A lone arginine stood out at the binding site, on a short loop among helices rich in acidic and aliphatic side chains. The target was a DsbA family protein from Streptomyces, and the binder a helical minibinder of 76 residues.

Target sequence: MSDSTPDSPARPVVLDVWCELQCPDCHSALDDVRALRARYGDRLELRLRHFPLEKHKHAYAAAQAAEEAFEQGQGWPYVEAVLARTEELGAQGEPLLLEIAGELGLDAEEFDTALIDGRHLLIVDADQAEGKAIGVTGTPTYVIDGERLDGGKSQDGLRERIEEIADRLLG

Starting binder sequence: QSESSREAEAAFEKKLARMVKRKSFLELNEEQVERQVKYFIEQFLERNGLELSEEQFKQALKRLKKAFEEAQRKRQ

In silico complex, binder last:
């Protein structure tokens, strides 16, 4: 009989976060994201899933900027920097996205082109479609072990529920 | 056609040339090419404060989609 309960998992626990980078509630979620990453390290794979909201003029550009930052190896630092400045993003748009890319030392010419050429559009569209299919209606929304957790304004116990599920899966 | 319009067209062509050099663009099917080219035109127009009539937009899309597909073919 093969071993059905290994001492450590072969893969990390996956936490998907449907997020939109102009959304202030996603900024509020960063404290929880940081705490979860600190607690679980490599045992938790945090995946950004895009859910651009029609009401936000720069949502698609910001989603593609985030994907370009991931391609260049600075994804989460970029996402965190943009989310810390959501009002500026709403007011300034692409200039802010480029400014942050420069602050992180990303390839400026490649990044500037990536903001408008649609190179990451398929990823963004697929994430949005999947989000809609599983019932995402706002951001942020978390999924772990098939359980959807709505994380808008201050949801008491959200991080604790995620930790409970993650601890169970990690054994 | 103003000098500003000519400058915008030159900038567009430079970005198009850079875009078609990416290996990921070789893998796009026809619908994906259309989606991406449409997005590119829309974002470029917005960035430069430009507008096209509905007919002008359709013609631009048709031409660029064809040019993009030919670039994919040449790189194969």
């Amino acid at each position: 009989m093969s071993d059905s309960t290994p001492d450590s998992p072969a893969r990390p626990v996956v936490l998907d976060v449907w997020c939109e980078l102009q959304c202030p509630d996603c900024h509020s979620a960063l404290d929880d994201v940081r705490a979860l990453r600190a607690r679980y390290g490599d045992r938790l794979e945090l995946r950004l899933r895009h859910f651009p909201l029609e009401k936000h003029k720069h949502a698609y550009a910001a989603a593609q900027a985030a994907e370009e930052a991931f391609e260049q190896g600075q994804g989460w630092p970029y996402v965190e920097a943009v989310l810390a400045r959501t009002e500026e993003l709403g007011a300034q748009g692409e200039p802010l996205l480029l400014e942050i890319a420069g602050e992180l030392g990303l390839d400026a010419e490649e990044f500037d082109t990536a903001l408008i050429d649609g190179r990451h559009l398929l990823i963004v569209d697929a994430d949005q479609a999947e989000g809609k299919a599983i019932g995402v209606t706002g951001t942020p929304t978390y999924v772990i072990d098939g359980e959807r957790l709505d994380g808008g304004k201050s949801q008491d116990g959200l991080r604790e529920r995620i930790e409970e599920i993650a601890d169970r899966l990690l054994g | 056609q103003s000098e500003s319009s000519r400058e915008a067209e030159a900038a567009f062509e430079k970005k198009l040339a850079r875009m078609v050099k990416r290996k990921s663009f070789l893998e796009l099917n026809e619908e994906q090419v259309e989606r991406q080219v449409k997005y590119f035109i829309e974002q470029f127009l917005e960035r430069n404060g430009l507008e096209l009539s509905e007919e002008q937009f359709k013609q631009a899309l048709k031409r660029l989609k064809k040019a993009f597909e030919e670039a994919q073919r040449k790189r194969q």

All structures and binding effects came from modelling, and none was tested by experiment. Each trial placed substitutions in the parent sequence, the best binder up to that point.

## Trial 1: R18K+F40Y

Binder R18, in helix 1, formed salt bridges with target E109 and E110, while F40, in helix 3, lay against target I116 and D117. Carrying R18K+F40Y, the binder was predicted to interact more weakly than the parent sequence. Y40 hydrogen-bonded to target E94 and the L115 backbone, but K18 found no lasting partner. The binder shifted and its R22 lost a salt bridge to target E71, which may have outweighed the gains.

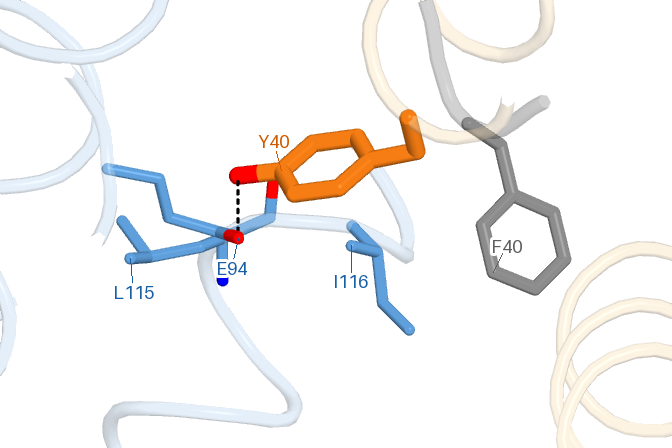
F40Y near target E94, L115 and I116, with the old binder superposed on the new pose (old side chain gray, new orange, target residues blue). Here and below, any dashes link polar atoms that lie close in one sampled model; a bond that most other predictions lack is treated as absent in the text.

## Trial 2: K15R+R22L

Binder K15, in helix 1, paired with target D112 and touched I116. Loop residue R22 paired with target E71 and E110 and lay against the arginine, R119. As a variant, K15R+R22L was a weaker predicted binder. R15 kept only I116, and L22 merely grazed target D117. Removing a positive charge from between glutamates was a plausible cause.

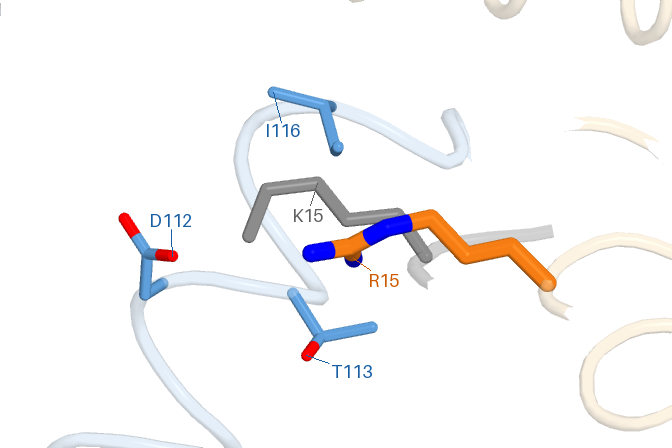
K15R beside target D112, T113 and I116.

## Trial 3: K15Q+F40N

Neutral amides replaced binder K15, the partner of target D112, and F40, which covered target I116 and D117. The pair left predicted binding about unchanged and was not retained. Q15 scarcely reached I116, but N40 hydrogen-bonded to its backbone. In a shifted pose, binder R18 lost its salt bridges and R22 gained one with D117, so losses and gains may have balanced.

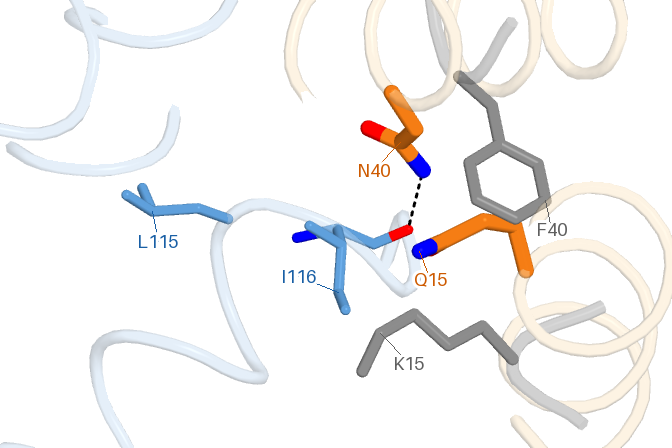
F40N and K15Q near target L115 and I116, with the old binder superposed on the new pose.

## Trial 4: R35Y+Q43K

In binder helix 3, R35 touched target L121 and paired with D125, while Q43 rested on target I116. With R35Y+Q43K, predicted binding improved, and the variant became the parent sequence. Y35 lay across target L121 and L122 and hydrogen-bonded to D125, and K43 added a salt bridge to target E94. Both seemed to suit their mixed nonpolar and acidic surroundings, though neither was tested alone.

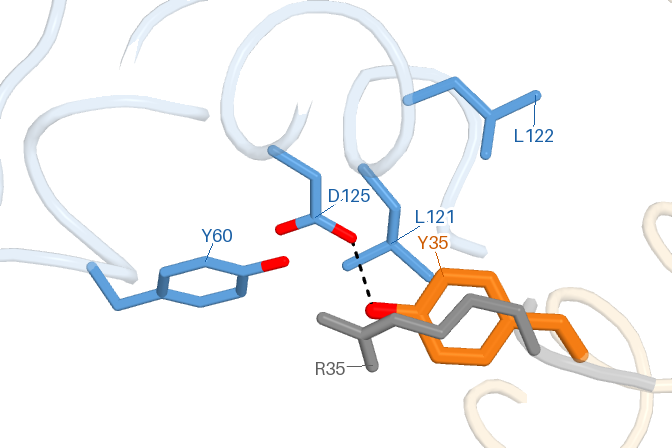
R35Y among target Y60, L121, L122 and D125.

## Trial 5: Q32E

Binder Q32, in helix 3, leaned on target L122. Applied to the parent sequence, Q32E was essentially neutral in the model and was set aside. Glutamate kept the same contact, presumably through the methylene groups it shares with glutamine.

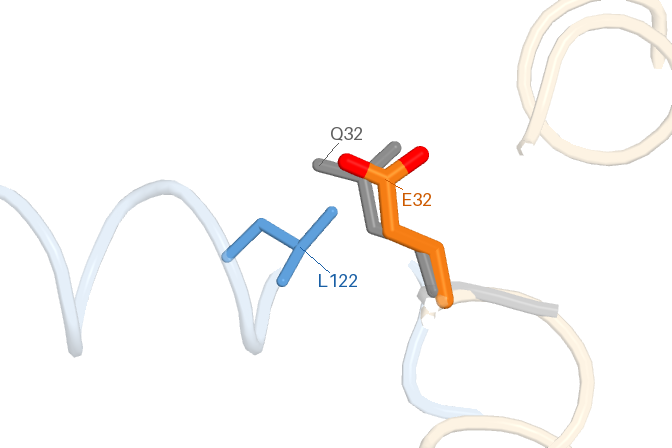
Q32E next to target L122.

## Trial 6: R22V+F40L

Binder R22 paired with target E71, and F40 covered target I116 and D117. Carrying R22V+F40L, the binder had a far weaker predicted interaction. V22 only brushed target D117 and R119, L40 kept just I116, and binder K14 and K15 lost their salt bridges. Since F40 had been replaced without net cost in trial 3, suspicion fell mainly on the missing arginine.

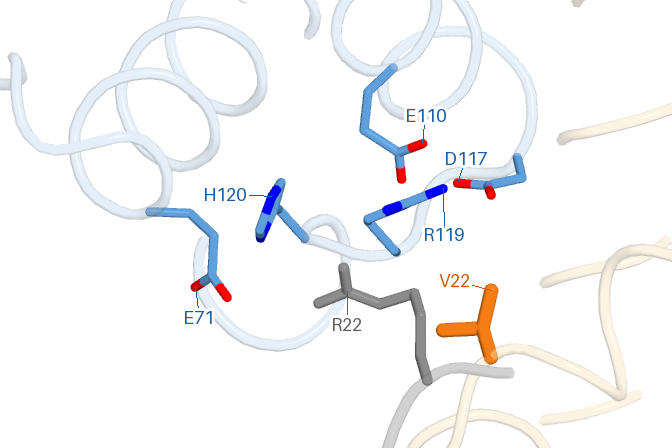
R22V near target E71, E110, D117, R119 and H120.

## Trial 7: R22K+Q36D

Binder R22 reached target E71, while Q36, in helix 3, hydrogen-bonded to the target D117 backbone and touched G118. The R22K+Q36D variant was predicted to be a much weaker binder. It could not be placed reliably, so its contacts were unknown. Lysine may have imitated arginine poorly, or the shorter, acidic D36 may have been repelled by D117.

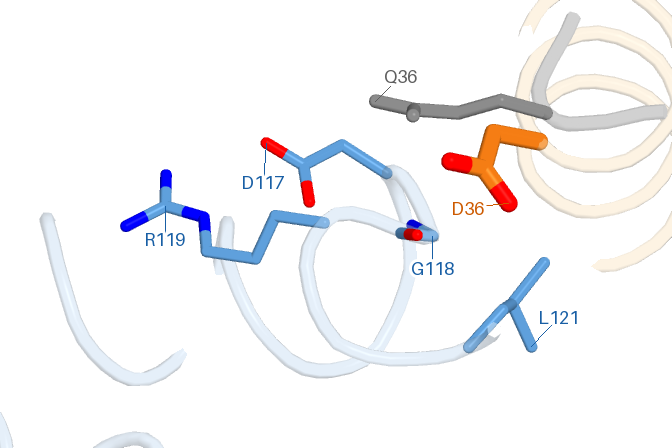
Q36D near target D117, G118, R119 and L121, with the variant superposed on the earlier pose.

## Trial 8: Y39E

Binder Y39, in helix 3, hydrogen-bonded to target Q64 and covered I116, G118 and L121. Y39E severely hurt predicted binding. Glutamate retained only L121. Glycine, lacking a side chain, leaves room for a ring to lie close to the backbone, and a flexible, charged residue probably filled that space badly.

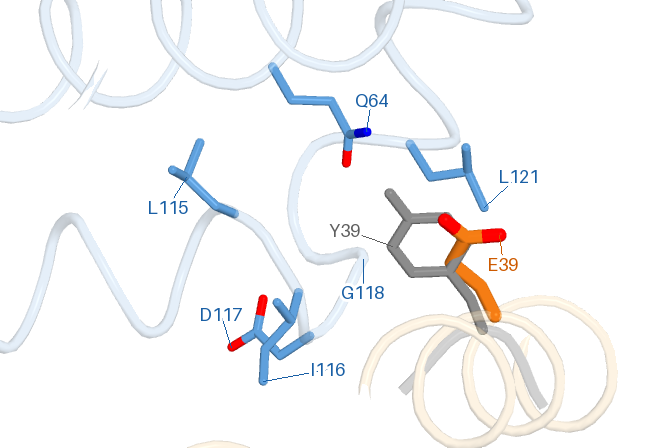
Y39E facing target Q64, I116, G118 and L121.

## Trial 9: L28Y+R47Y

Binder loop residue L28 grazed target L122, while R47, in helix 3, formed salt bridges with target E94 and D112. With L28Y+R47Y, modelled binding worsened. Y28 settled on L122 and hydrogen-bonded to the target R119 backbone, but Y47 touched only I116. The gains apparently failed to repay the lost charge pairing.

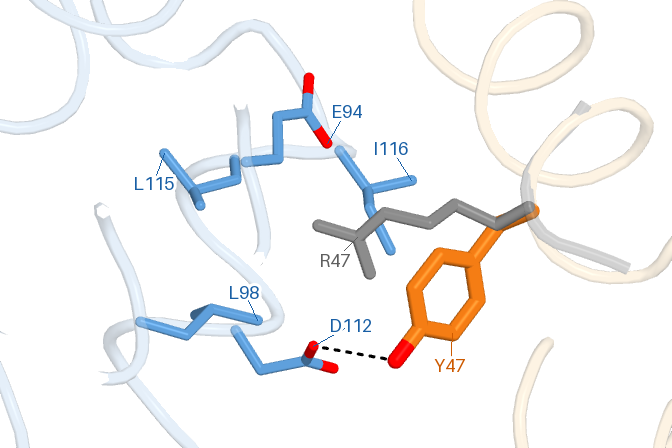
R47Y near target E94, D112 and I116.

## Trial 10: Y35W+R47Y

Binder Y35 spanned target L121, L122 and D125, and R47 linked target E94 and D112. Applied to the parent sequence, Y35W+R47Y disfavored binding in the model. W35 kept only L121, losing the D125 hydrogen bond, and Y47 hardly met either acid. A second decline involving R47Y suggested that the position preferred a cation, although W35 may have contributed.

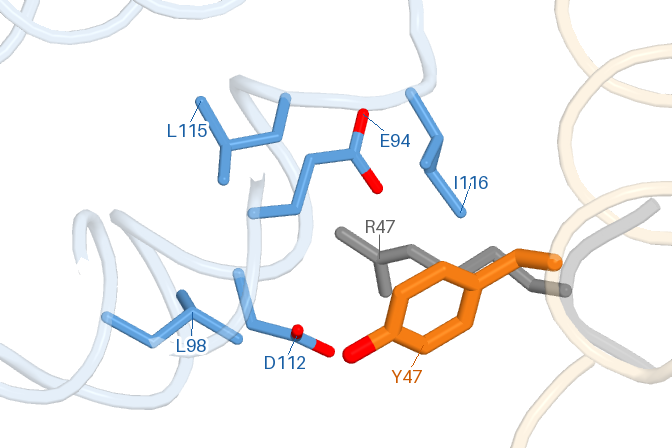
R47Y beside target E94, L98 and D112.

## Trial 11: M19L

Binder M19, in helix 1, rested against target D117. Carrying M19L, the binder formed a stronger predicted interaction and became the parent sequence. Leucine kept that contact, while binder F44 took up contact with target I116 and Y39 relinquished it. These small changes did not clearly explain the gain, though the less flexible leucine may have steadied the packing.

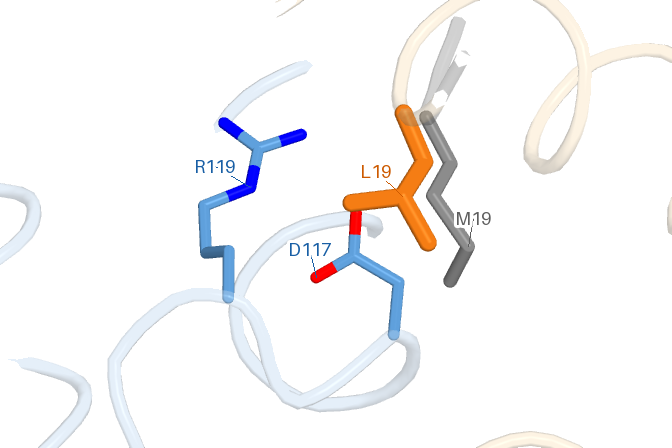
M19L near target D117 and R119.

## Trial 12: L19K+Y39S

Binder L19 touched target D117, and Y39 contacted target Q64, G118 and L121. As a variant, L19K+Y39S was a far weaker predicted binder, and no dependable pose emerged. Loss of the ring was a likely cause, as in trial 8, but a charge at the previously nonpolar position 19 could also have mattered.

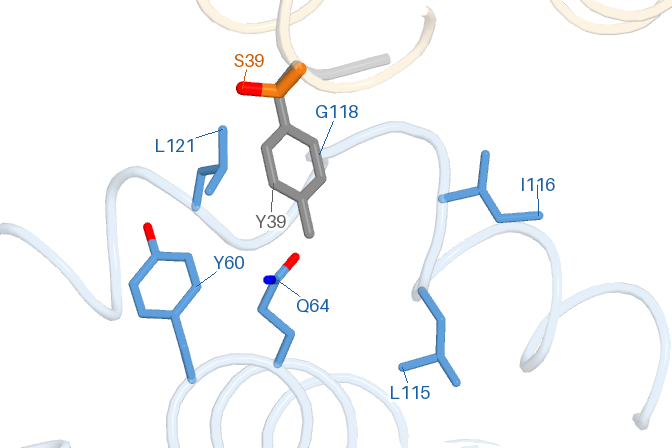
Y39S near target Q64, G118 and L121, with the variant superposed on the earlier pose.

## Trial 13: R22Y

Binder R22 paired with target E71 while lying close to the like charge of R119. R22Y hurt predicted binding badly. Tyrosine still touched R119 but could form no salt bridge, and the contacts from binder K15 to target D112 and from binder Q36 to the D117 backbone disappeared. Attraction to E71 seemed to matter more than any repulsion from R119.

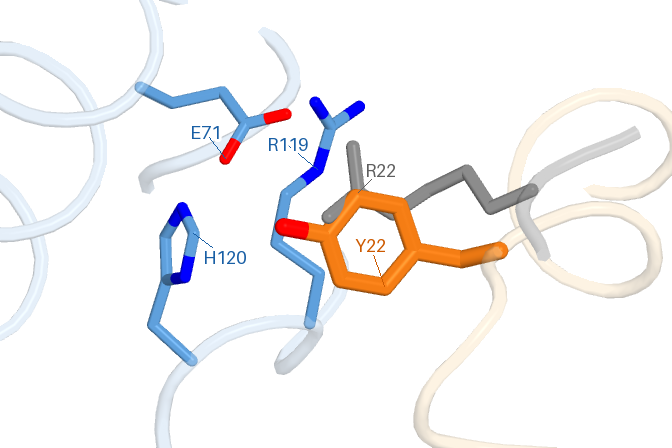
R22Y among target E71, R119 and H120.

## Trial 14: Q32E+L64A

Binder Q32 touched target L122, whereas L64, in helix 4, had no persistent target contact. With Q32E+L64A, predicted binding improved, and both substitutions entered the parent sequence. E32 stayed on L122, A64 remained off the interface, and binder K15 lost its salt bridge to target D112, none of which explained the gain. The earlier neutrality of Q32E hinted at an indirect effect of L64A, but that substitution was never isolated.

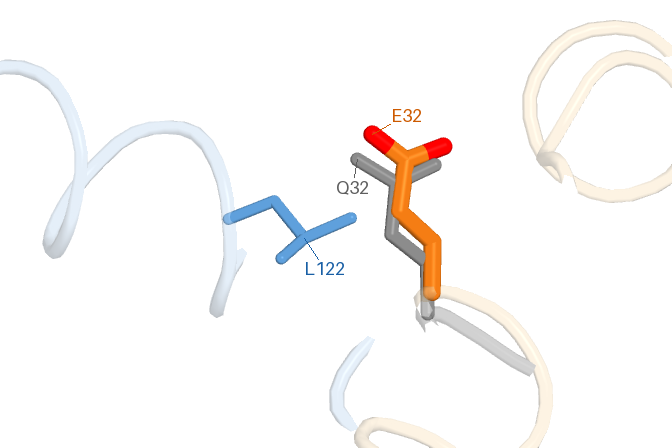
Q32E against target L122.

## Trial 15: L19I+Q36K

Binder L19 lay on target D117, and Q36 hydrogen-bonded to the backbone of target D117 and G118. Applied to the parent sequence, L19I+Q36K strongly disfavored modelled binding. I19 still touched D117, while K36 reached target L122 and kept the G118 bond but lost the one to D117. Lysine perhaps matched this backbone less well than an amide, though the β-branched isoleucine could also have disturbed helix 1.

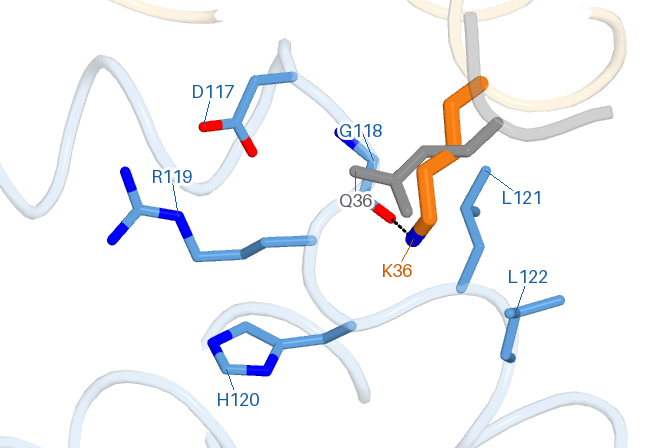
Q36K beside target D117, G118 and L122.

## Trial 16: R22Y

In the updated parent sequence, binder R22 still paired with target E71. Carrying R22Y, the binder was again predicted to interact far more weakly. Y22 and binder F25 touched target R119, and binder R18 approached its like charge. The repeat strengthened the inference that ring packing could not replace the salt bridge.

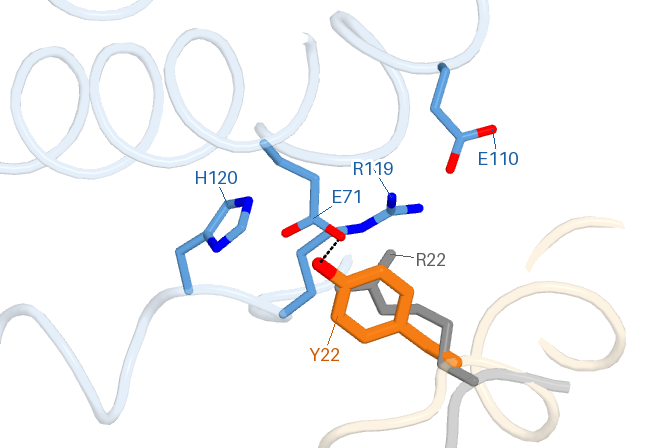
R22Y near target E71, E110, R119 and H120.

## The final design and the target's preferences

The best design, from trial 14, carried M19L+Q32E+R35Y+Q43K+L64A. It was predicted to bind far better than the starting binder, with a confidently modelled interface.

Final binder sequence: QSESSREAEAAFEKKLARLVKRKSFLELNEEEVEYQVKYFIEKFLERNGLELSEEQFKQALKRAKKAFEEAQRKRQ

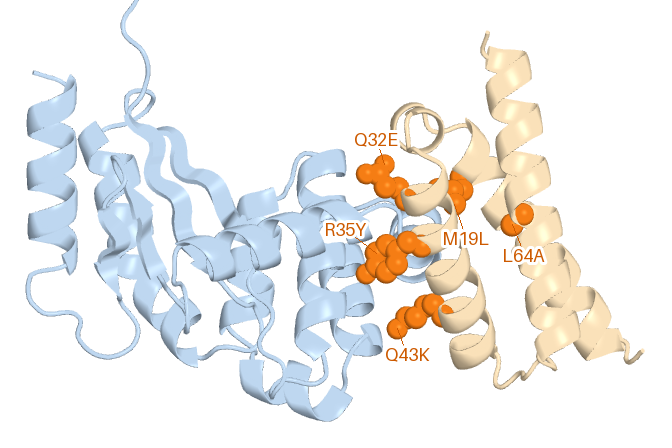
The final complex, with the target pale blue, the binder pale orange and the side chains that differ from the start as orange spheres.

The predictions favored a binder that covered the target from I116 to L122 and offered cations to the surrounding acids. Single substitutions gave the clearest support to binder R22, facing target E71, and Y39, lying over target G118 and bonding to Q64. They also favored leucine over methionine at binder position 19.

Paired substitutions, less conclusively, supported binder Y35 against the target's leucines and D125, the Q36 amide against the loop backbone, and K43 and R47 near target E94. Binder position 32 accepted glutamine or glutamate, and positions 15 and 40 tolerated amides together. The changes to avoid, on these predictions, were replacing R22, removing the Y39 ring, charging position 36 and trading R47 for tyrosine.